# Nanobody design against a TfoX/Sxy family protein

The target is a TfoX/Sxy family protein from Nitrososphaerota.

Target sequence: MKFQKANAEMVSFFDAIAPAAGAGIEKRKMFGYPCRFVNGNLFMGLYNNNMILRLPENDRADFVKLGGKPFEPMPGRIMKEYVLVPKEMIRSRGLKAWIGRSLSYASALPPKQKKAKKKK

Starting nanobody, numbered sequentially along the chain: QVQLVESGGGVVQTGDSLMLSCTVSGHTDSILAMGWFRQTPRKQREFVAAISWSGDNTIYGNSVKGRFTVSRDNAKNMVYLRMNSLKPEDTAVYFCAVGIPDDDRVGDPDEYDYWGQGTQVTVSS

Co-folded model of the target and the binder:
């Protein structure tokens, strides 16, 4: 299997700022990009070297006012529960607070049933 | 709810090419990957290929690498599977699926939440 390589600096930053695995939080990769799930629900990740967060509607509106953008992985196809973190906000000290809100939101969602990773 | 419709199946001869399509519609809030699987008379669904929803990341099963190409058309909301150099072993029902697979589980059907009904491909000798 072959994946397009993620930007190493962004991967290192993501790993440093994202919540650690445990207490229902899982570290996963999607197409070589790191992401975090809680109880089977994606709440943050890298996608094409952009950071995304899953947030409720009011927090998304506030985030956009601060320079965030709707997450639109394809033209005209918005994933409405997600926001794209602009490069200018990546170095912001407030980013961890937004990650905390994302985790809280996703933790309150109905758990998704996924089979446990097979031990082989 | 996501709806997936495959098309383009049929009967072809060994060495022929065929293009399958999958139309993806509906709610997409939990879908970051699309995959192609196939099921042969031997019963097990086999991973064929996957493509990321937001970009050009692709993964192929070993049995089809170099012969098959997965691609997408953003304007038409379609995903394609171009199958070249077809062999009788490629005979199967081909399914389009979407989900959020972990990298080491991209070939696991249980990682995909929504499935099409399938389209038959038959490759004669």
């Amino acid at each position: 299997m072959k994946f397009q390589k993620a930007n190493a600096e962004m991967v290192s930053f993501f790993d440093a700022i994202a919540p650690a695995a445990g207490a229902g939080i899982e570290k996963r990769k999607m197409f070589g990009y790191p992401c975090r799930f809680v109880n089977g629900n994606l709440f943050m990740g890298l996608y094409n070297n952009n950071m995304i967060l899953r947030l409720p509607e009011n927090d998304r509106a506030d985030f956009v006012k601060l320079g965030g953008k709707p997450f639109e992985p394809m033209p005209g196809r918005i994933m409405k529960e997600y926001v794209l973190v602009p490069k200018e906000m990546i170095r912001s000290r407030g980013l961890k607070a937004w990650i905390g809100r994302s985790l809280s939101y996703a933790s309150a969602l109905p758990p998704k049933q996924k089979k446990a990773k097979k031990k082989k | 709810q996501v709806q997936l419709v495959e098309s383009g199946g049929g009967v072809v001869q060994t060495g022929d090419s065929l293009m399958l399509s999958c139309t993806v519609s509906g709610h997409t809030d939990s879908i970051l990957a699309m995959g192609w699987f196939r099921q042969t008379p031997r019963k097990q669904r086999e991973f064929v290929a996957a493509i990321s929803w937001s970009g050009d990341n692709t993964i192929y099963g070993n049995s089809v690498k170099g012969r098959f190409t997965v691609s997408r058309d953003n304007a038409k909301n379609m995903v394609y599977l171009r199958m070249n150099s077809l062999k009788p072993e490629d005979t199967a029902v081909y399914f389009c699926a979407v989900g959020i697979p972990d990298d080491d589980r991209v070939g696991d059907p249980d990682e995909y939440d929504y499935w099409g009904q399938g389209t038959q491909v038959t490759v004669s000798s």

Every structure and outcome here is a computed prediction, and none has been measured.

1. Here is the call for I100W, D104G and R105F in CDR3: predicted binding is down from the starting baseline. Binder I100 rests against target M30 and F37, while D104 forms a salt bridge with target K117 and R105 lies against the same lysine. The variant has no reliable pose, so the effect of added bulk cannot be separated from that of lost charges.

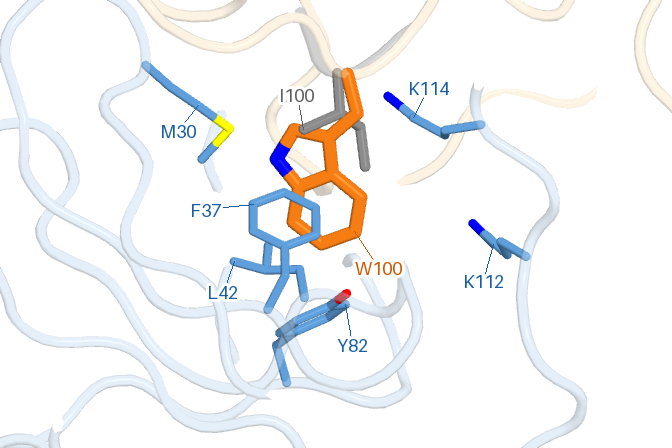
I100W laid onto the earlier pose near target M30, F37 and K114, with the old side chain gray, the new one orange and target residues blue. Here and below, any dashes link polar atoms that lie close in one sampled model; a bond that most other predictions lack is treated as absent in the text.

2. The binder receives H27F and D29Q in CDR1 and D103E in CDR3, and the predicted outcome is a decline in binding. In the baseline, H27 grazes target K80, D29 sits near the like charge of target E81, and D103 hydrogen-bonds to the backbone of target K29, F31 and G32. The variant cannot be placed with confidence, and this trial singles out none of the edits.

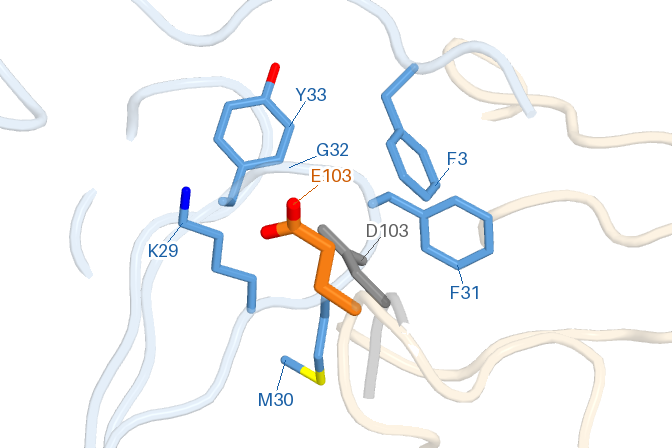
D103E laid onto the earlier pose, beside target K29, M30, F31 and G32.

3. Next to the baseline, the variant with D103E alone is predicted to bind worse. Again the pose is uncertain. Glutamate keeps the charge but adds a methylene, which suggests that the fit against target K29 through G32 depends on aspartate's shorter reach.

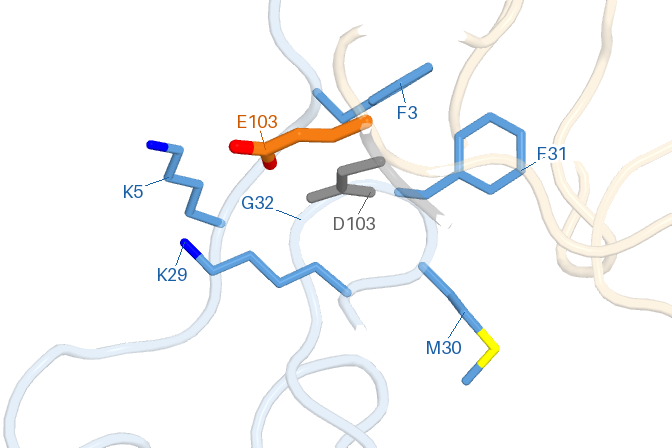
D103E with target F3, K29, F31 and G32.

4. Built into the baseline, M34L in CDR1 with P101L and Y112W in CDR3 tightens predicted binding. Binder P101 only skims target K29 and M30, whereas L101 lies against target F31, a reasonable nonpolar pairing. Positions 34 and 112 make no lasting contact before or after, but binder S30 and L32 both gain contacts with target Y82. No edit can be credited alone, and all three are carried forward.

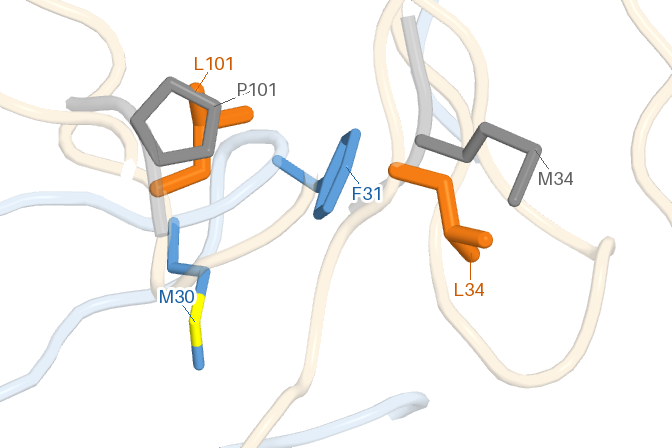
P101L and M34L with target M30 and F31.

5. The call for N57S in CDR2 with L101G and V106A in CDR3 is that modelled binding is down. Binder S57 touches target F3 and F31 but lacks the asparagine's hydrogen bond to target N48, and G101 gives up most of the leucine's contact with target F31. Either loss could matter, while position 106 has no steady contact in either form.

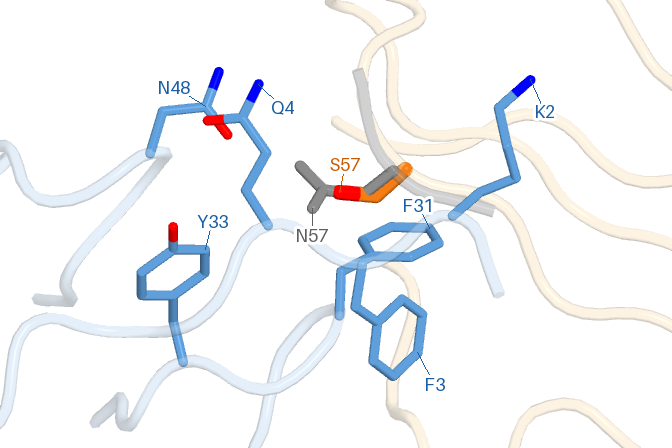
N57S among target F3, Q4, F31 and N48.

6. One edit is made in CDR1, D29I, and the computed outcome is a steep decline in binding. Binder D29 lies against target K80, and with isoleucine no dependable pose emerges. An acidic side chain plausibly suits this lysine's surroundings better than a branched hydrocarbon, though that contact hardly explains so large an effect.

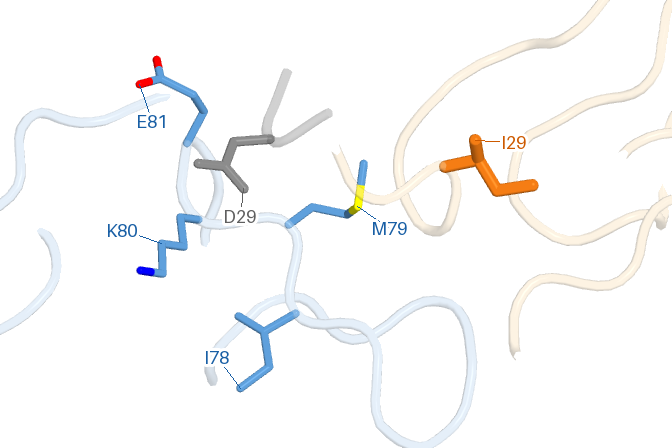
D29I laid onto the earlier pose, near target M79, K80 and E81.

7. Compared with the baseline, the CDR2 variant with D56S, N57L and I59R is expected to bind worse. Binder D56 and N57 both hydrogen-bond to target N48, and their replacements trade those bonds for contact with target aromatics, including F3. Binder I59 covers target M1 and F31, while R59 only brushes the latter. Lost hydrogen bonds and a poorer nonpolar fit may both contribute.

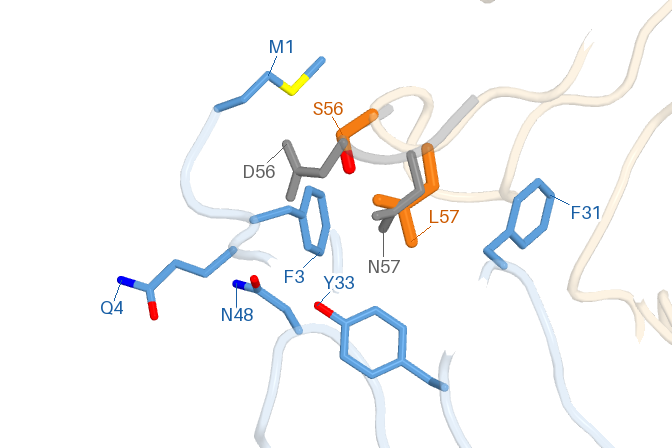
N57L and D56S with target F3, F31, Y33 and N48.

8. Introduced into the baseline's CDR1, L32K greatly loosens predicted binding. The leucine nestles among target M30, Y47 and Y82, and the lysine variant cannot be positioned reliably. The likely cost is burying a charge in a largely nonpolar patch.

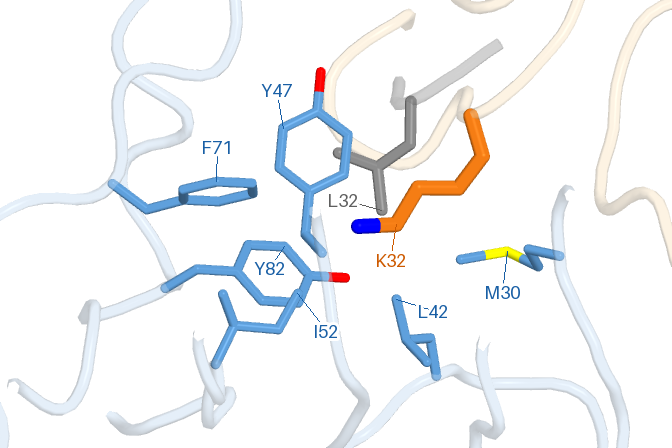
L32K with target M30, L42, Y47 and Y82.

9. For D110N in CDR3, the call is that predicted binding is flat. Binder D110 makes glancing contact with target K114, while N110 leans on target K115. The negative charge appears dispensable despite these lysines, and the edit is not kept.

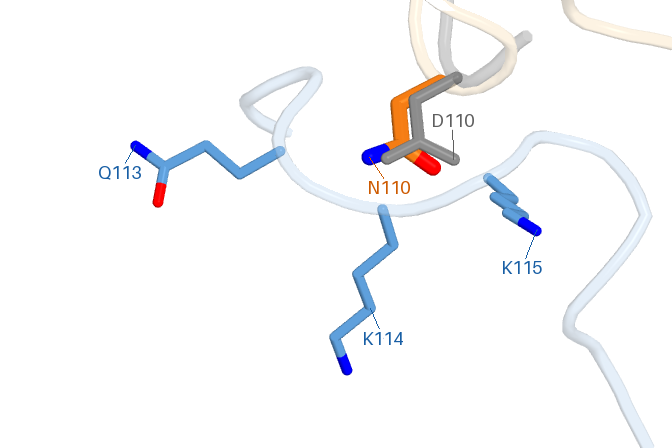
D110N beside target Q113, K114 and K115.

10. The binder takes I31L in CDR1, and the modelled outcome is an improvement in binding. Both side chains only graze target M79, so local contacts do not explain the gain. Elsewhere, binder T58 gains a backbone-to-backbone hydrogen bond with target K2, perhaps reflecting a shift in seating. I31L joins the baseline.

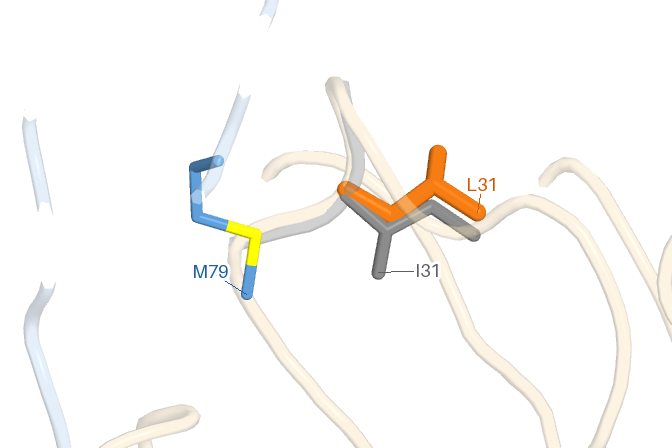
I31L beside target M79.

11. Next to the baseline, the I100N variant is predicted to bind better. In CDR3, the asparagine keeps isoleucine's contacts with target F37 and L42 and adds target M30. Binder L32 also reaches target L42, binder S52 meets target Y47, and a hydrogen bond to target R77 passes from binder T28 to N74. A polar residue is unexpected beside such nonpolar partners, so the benefit may lie in shape, such as the removal of a beta branch. I100N is carried forward.

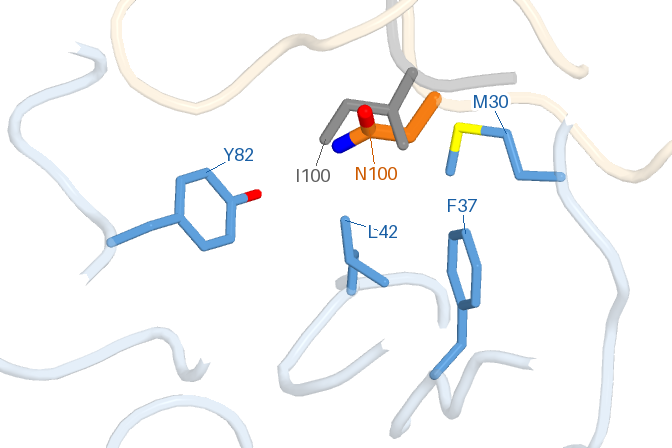
I100N with target M30, F37, L42 and Y82.

12. Engineered into CDR2, S54F loosens computed binding. The backbone hydrogen bond to target Y47 survives, and the ring adds contacts with target F31, Y33, Y47, F71 and P73. However, binder S52 and W53 lose their interactions with target Y47, and W53 also leaves target M79. The ring seems to win its contacts by displacing its neighbors.

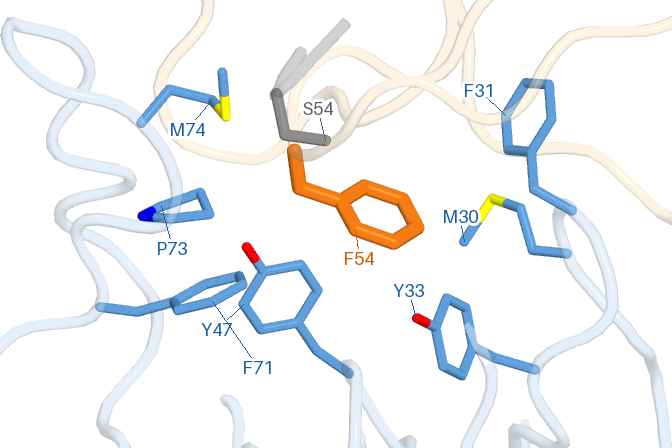
S54F with the old binder laid onto the new pose, among target F31, Y33, Y47, F71 and P73.

13. Here is the call for L32T: predicted binding is sharply down. Binder L32 now spans target M30, L42, Y47, F71 and M79, of which threonine reaches only M30. Binder W53 and S54 also lose their backbone hydrogen bonds to target Y47. Together with L32K, this suggests that the pocket needs both the reach and the nonpolar character of leucine.

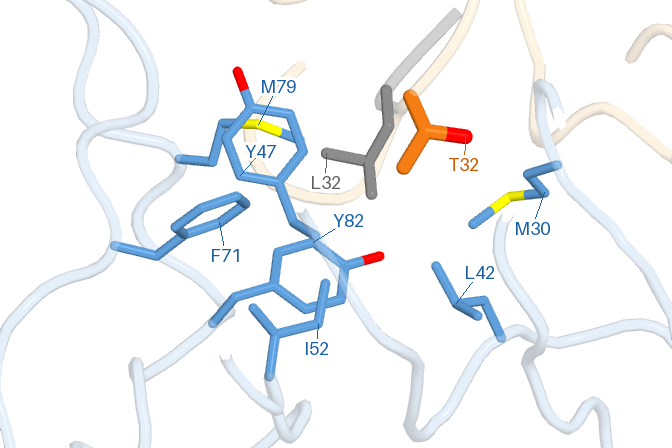
L32T among target M30, L42, Y47, F71 and M79.

14. D103E is made again, on the current baseline, and the predicted outcome is a large decline in binding. The glutamate keeps the hydrogen bonds to the backbone of target K29, F31 and G32 but loses close contact with target M30 and F31. CDR2 also loses interactions with target Y47 and N48. The longer side chain may preserve its bonds only by pushing the binder out of position.

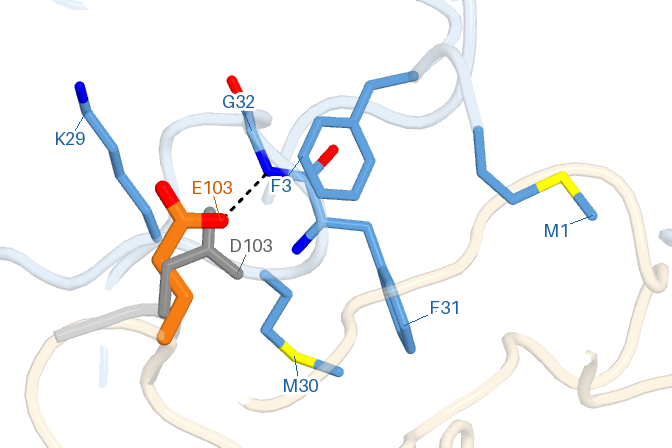
D103E with target K29, M30, F31 and G32.

15. Against the baseline, the CDR3 variant D102Y is modelled to bind worse. Tyrosine still lies along target R28 but cannot replace the aspartate's salt bridge to it. Binder framework residue N74 also loses hydrogen bonds to target P75 and R77, so the missing charge may be only part of the cause.

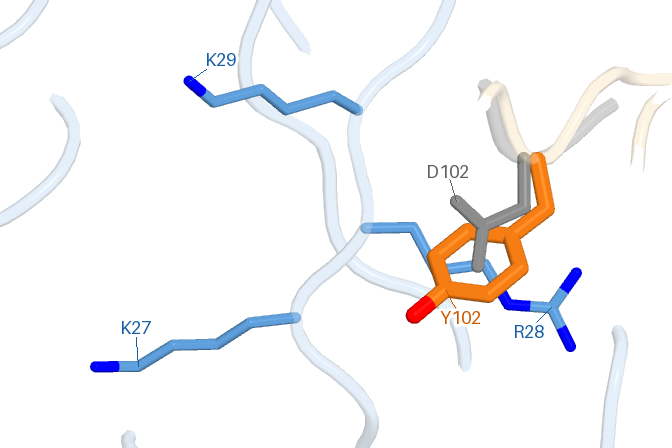
D102Y beside target K27, R28 and K29.

16. Placed in CDR1, S30Y leaves predicted binding about the same. Tyrosine retains the contact with target E81 and the backbone hydrogen bond to target Y82, and adds packing against target R54 and Y82. Meanwhile, the salt bridge from binder D102 to target R28 disappears, possibly offsetting the gain. The edit is not kept.

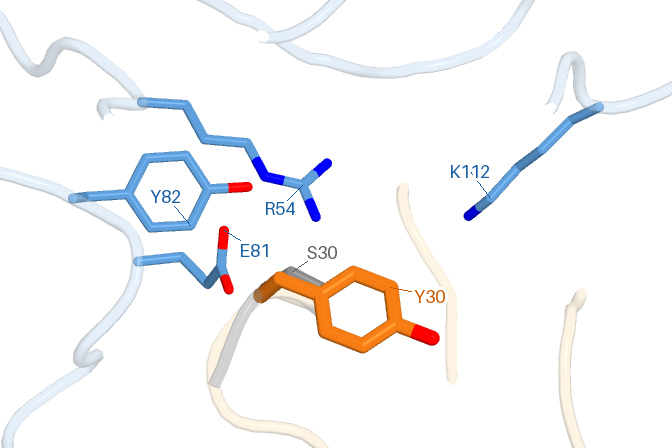
S30Y with target R54, E81 and Y82.

17. The call for D103Y is that expected binding is far down. Binder D103 fits against target K29 through G32, and the tyrosine variant yields no trustworthy pose. As with glutamate, the site probably cannot accommodate a larger side chain, and here the carboxylate that accepts backbone hydrogen bonds is gone too.

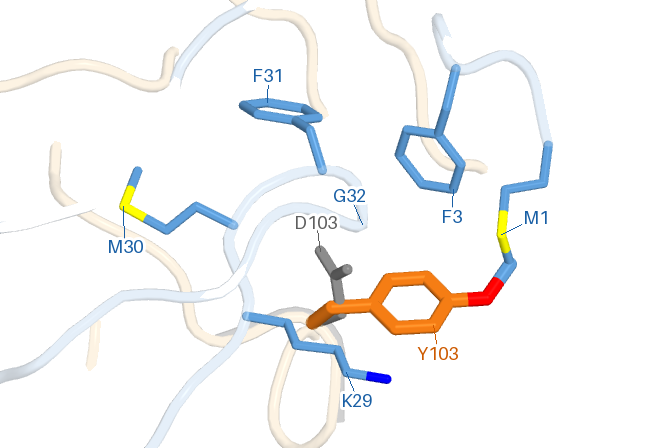
D103Y with target K29, M30, F31 and G32.

The best design is the baseline reached in trial 11, carrying I31L, M34L, I100N, P101L and Y112W. It is predicted to bind far better than the start, and its interface is modelled with confidence.

Final sequence: QVQLVESGGGVVQTGDSLMLSCTVSGHTDSLLALGWFRQTPRKQREFVAAISWSGDNTIYGNSVKGRFTVSRDNAKNMVYLRMNSLKPEDTAVYFCAVGNLDDDRVGDPDEWDYWGQGTQVTVSS

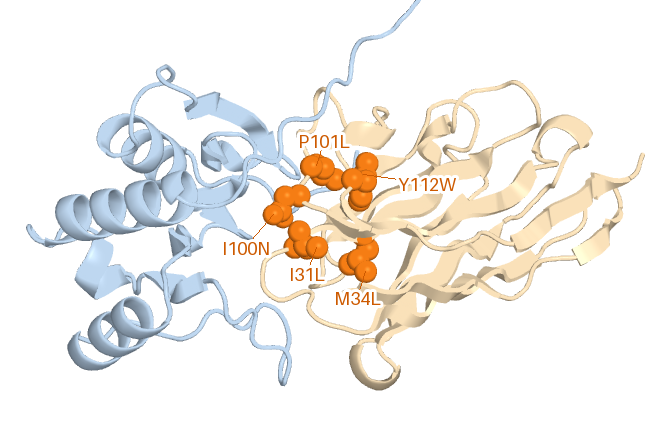
The whole final complex, with the target pale blue, the binder pale orange and side chains that differ from the start as orange spheres.

The predictions favor a binder that surrounds target M30 and F31, with the clearest requirements at binder positions 32 and 103. Position 32 wants leucine's nonpolar reach into the pocket around target M30, L42 and Y47, and position 103 wants a short aspartate facing the backbone of target F31 and G32. Single edits also favor aspartate at binder 29 and 102, beside target K80 and R28 respectively, along with leucine at 31 and asparagine at 100.

On the weaker evidence of combined edits, the predictions favor nonpolar binder residues at 59 and 101 against target F31, and a CDR2 hydrogen bond to target N48, supplied here by binder N57. They disfavor a charged or small polar residue at binder 32, larger side chains at 103, isoleucine at 29 and bulky rings at 54 or 102. Extra contact is not enough in these models, particularly when it costs the hold of CDR2 on target Y47.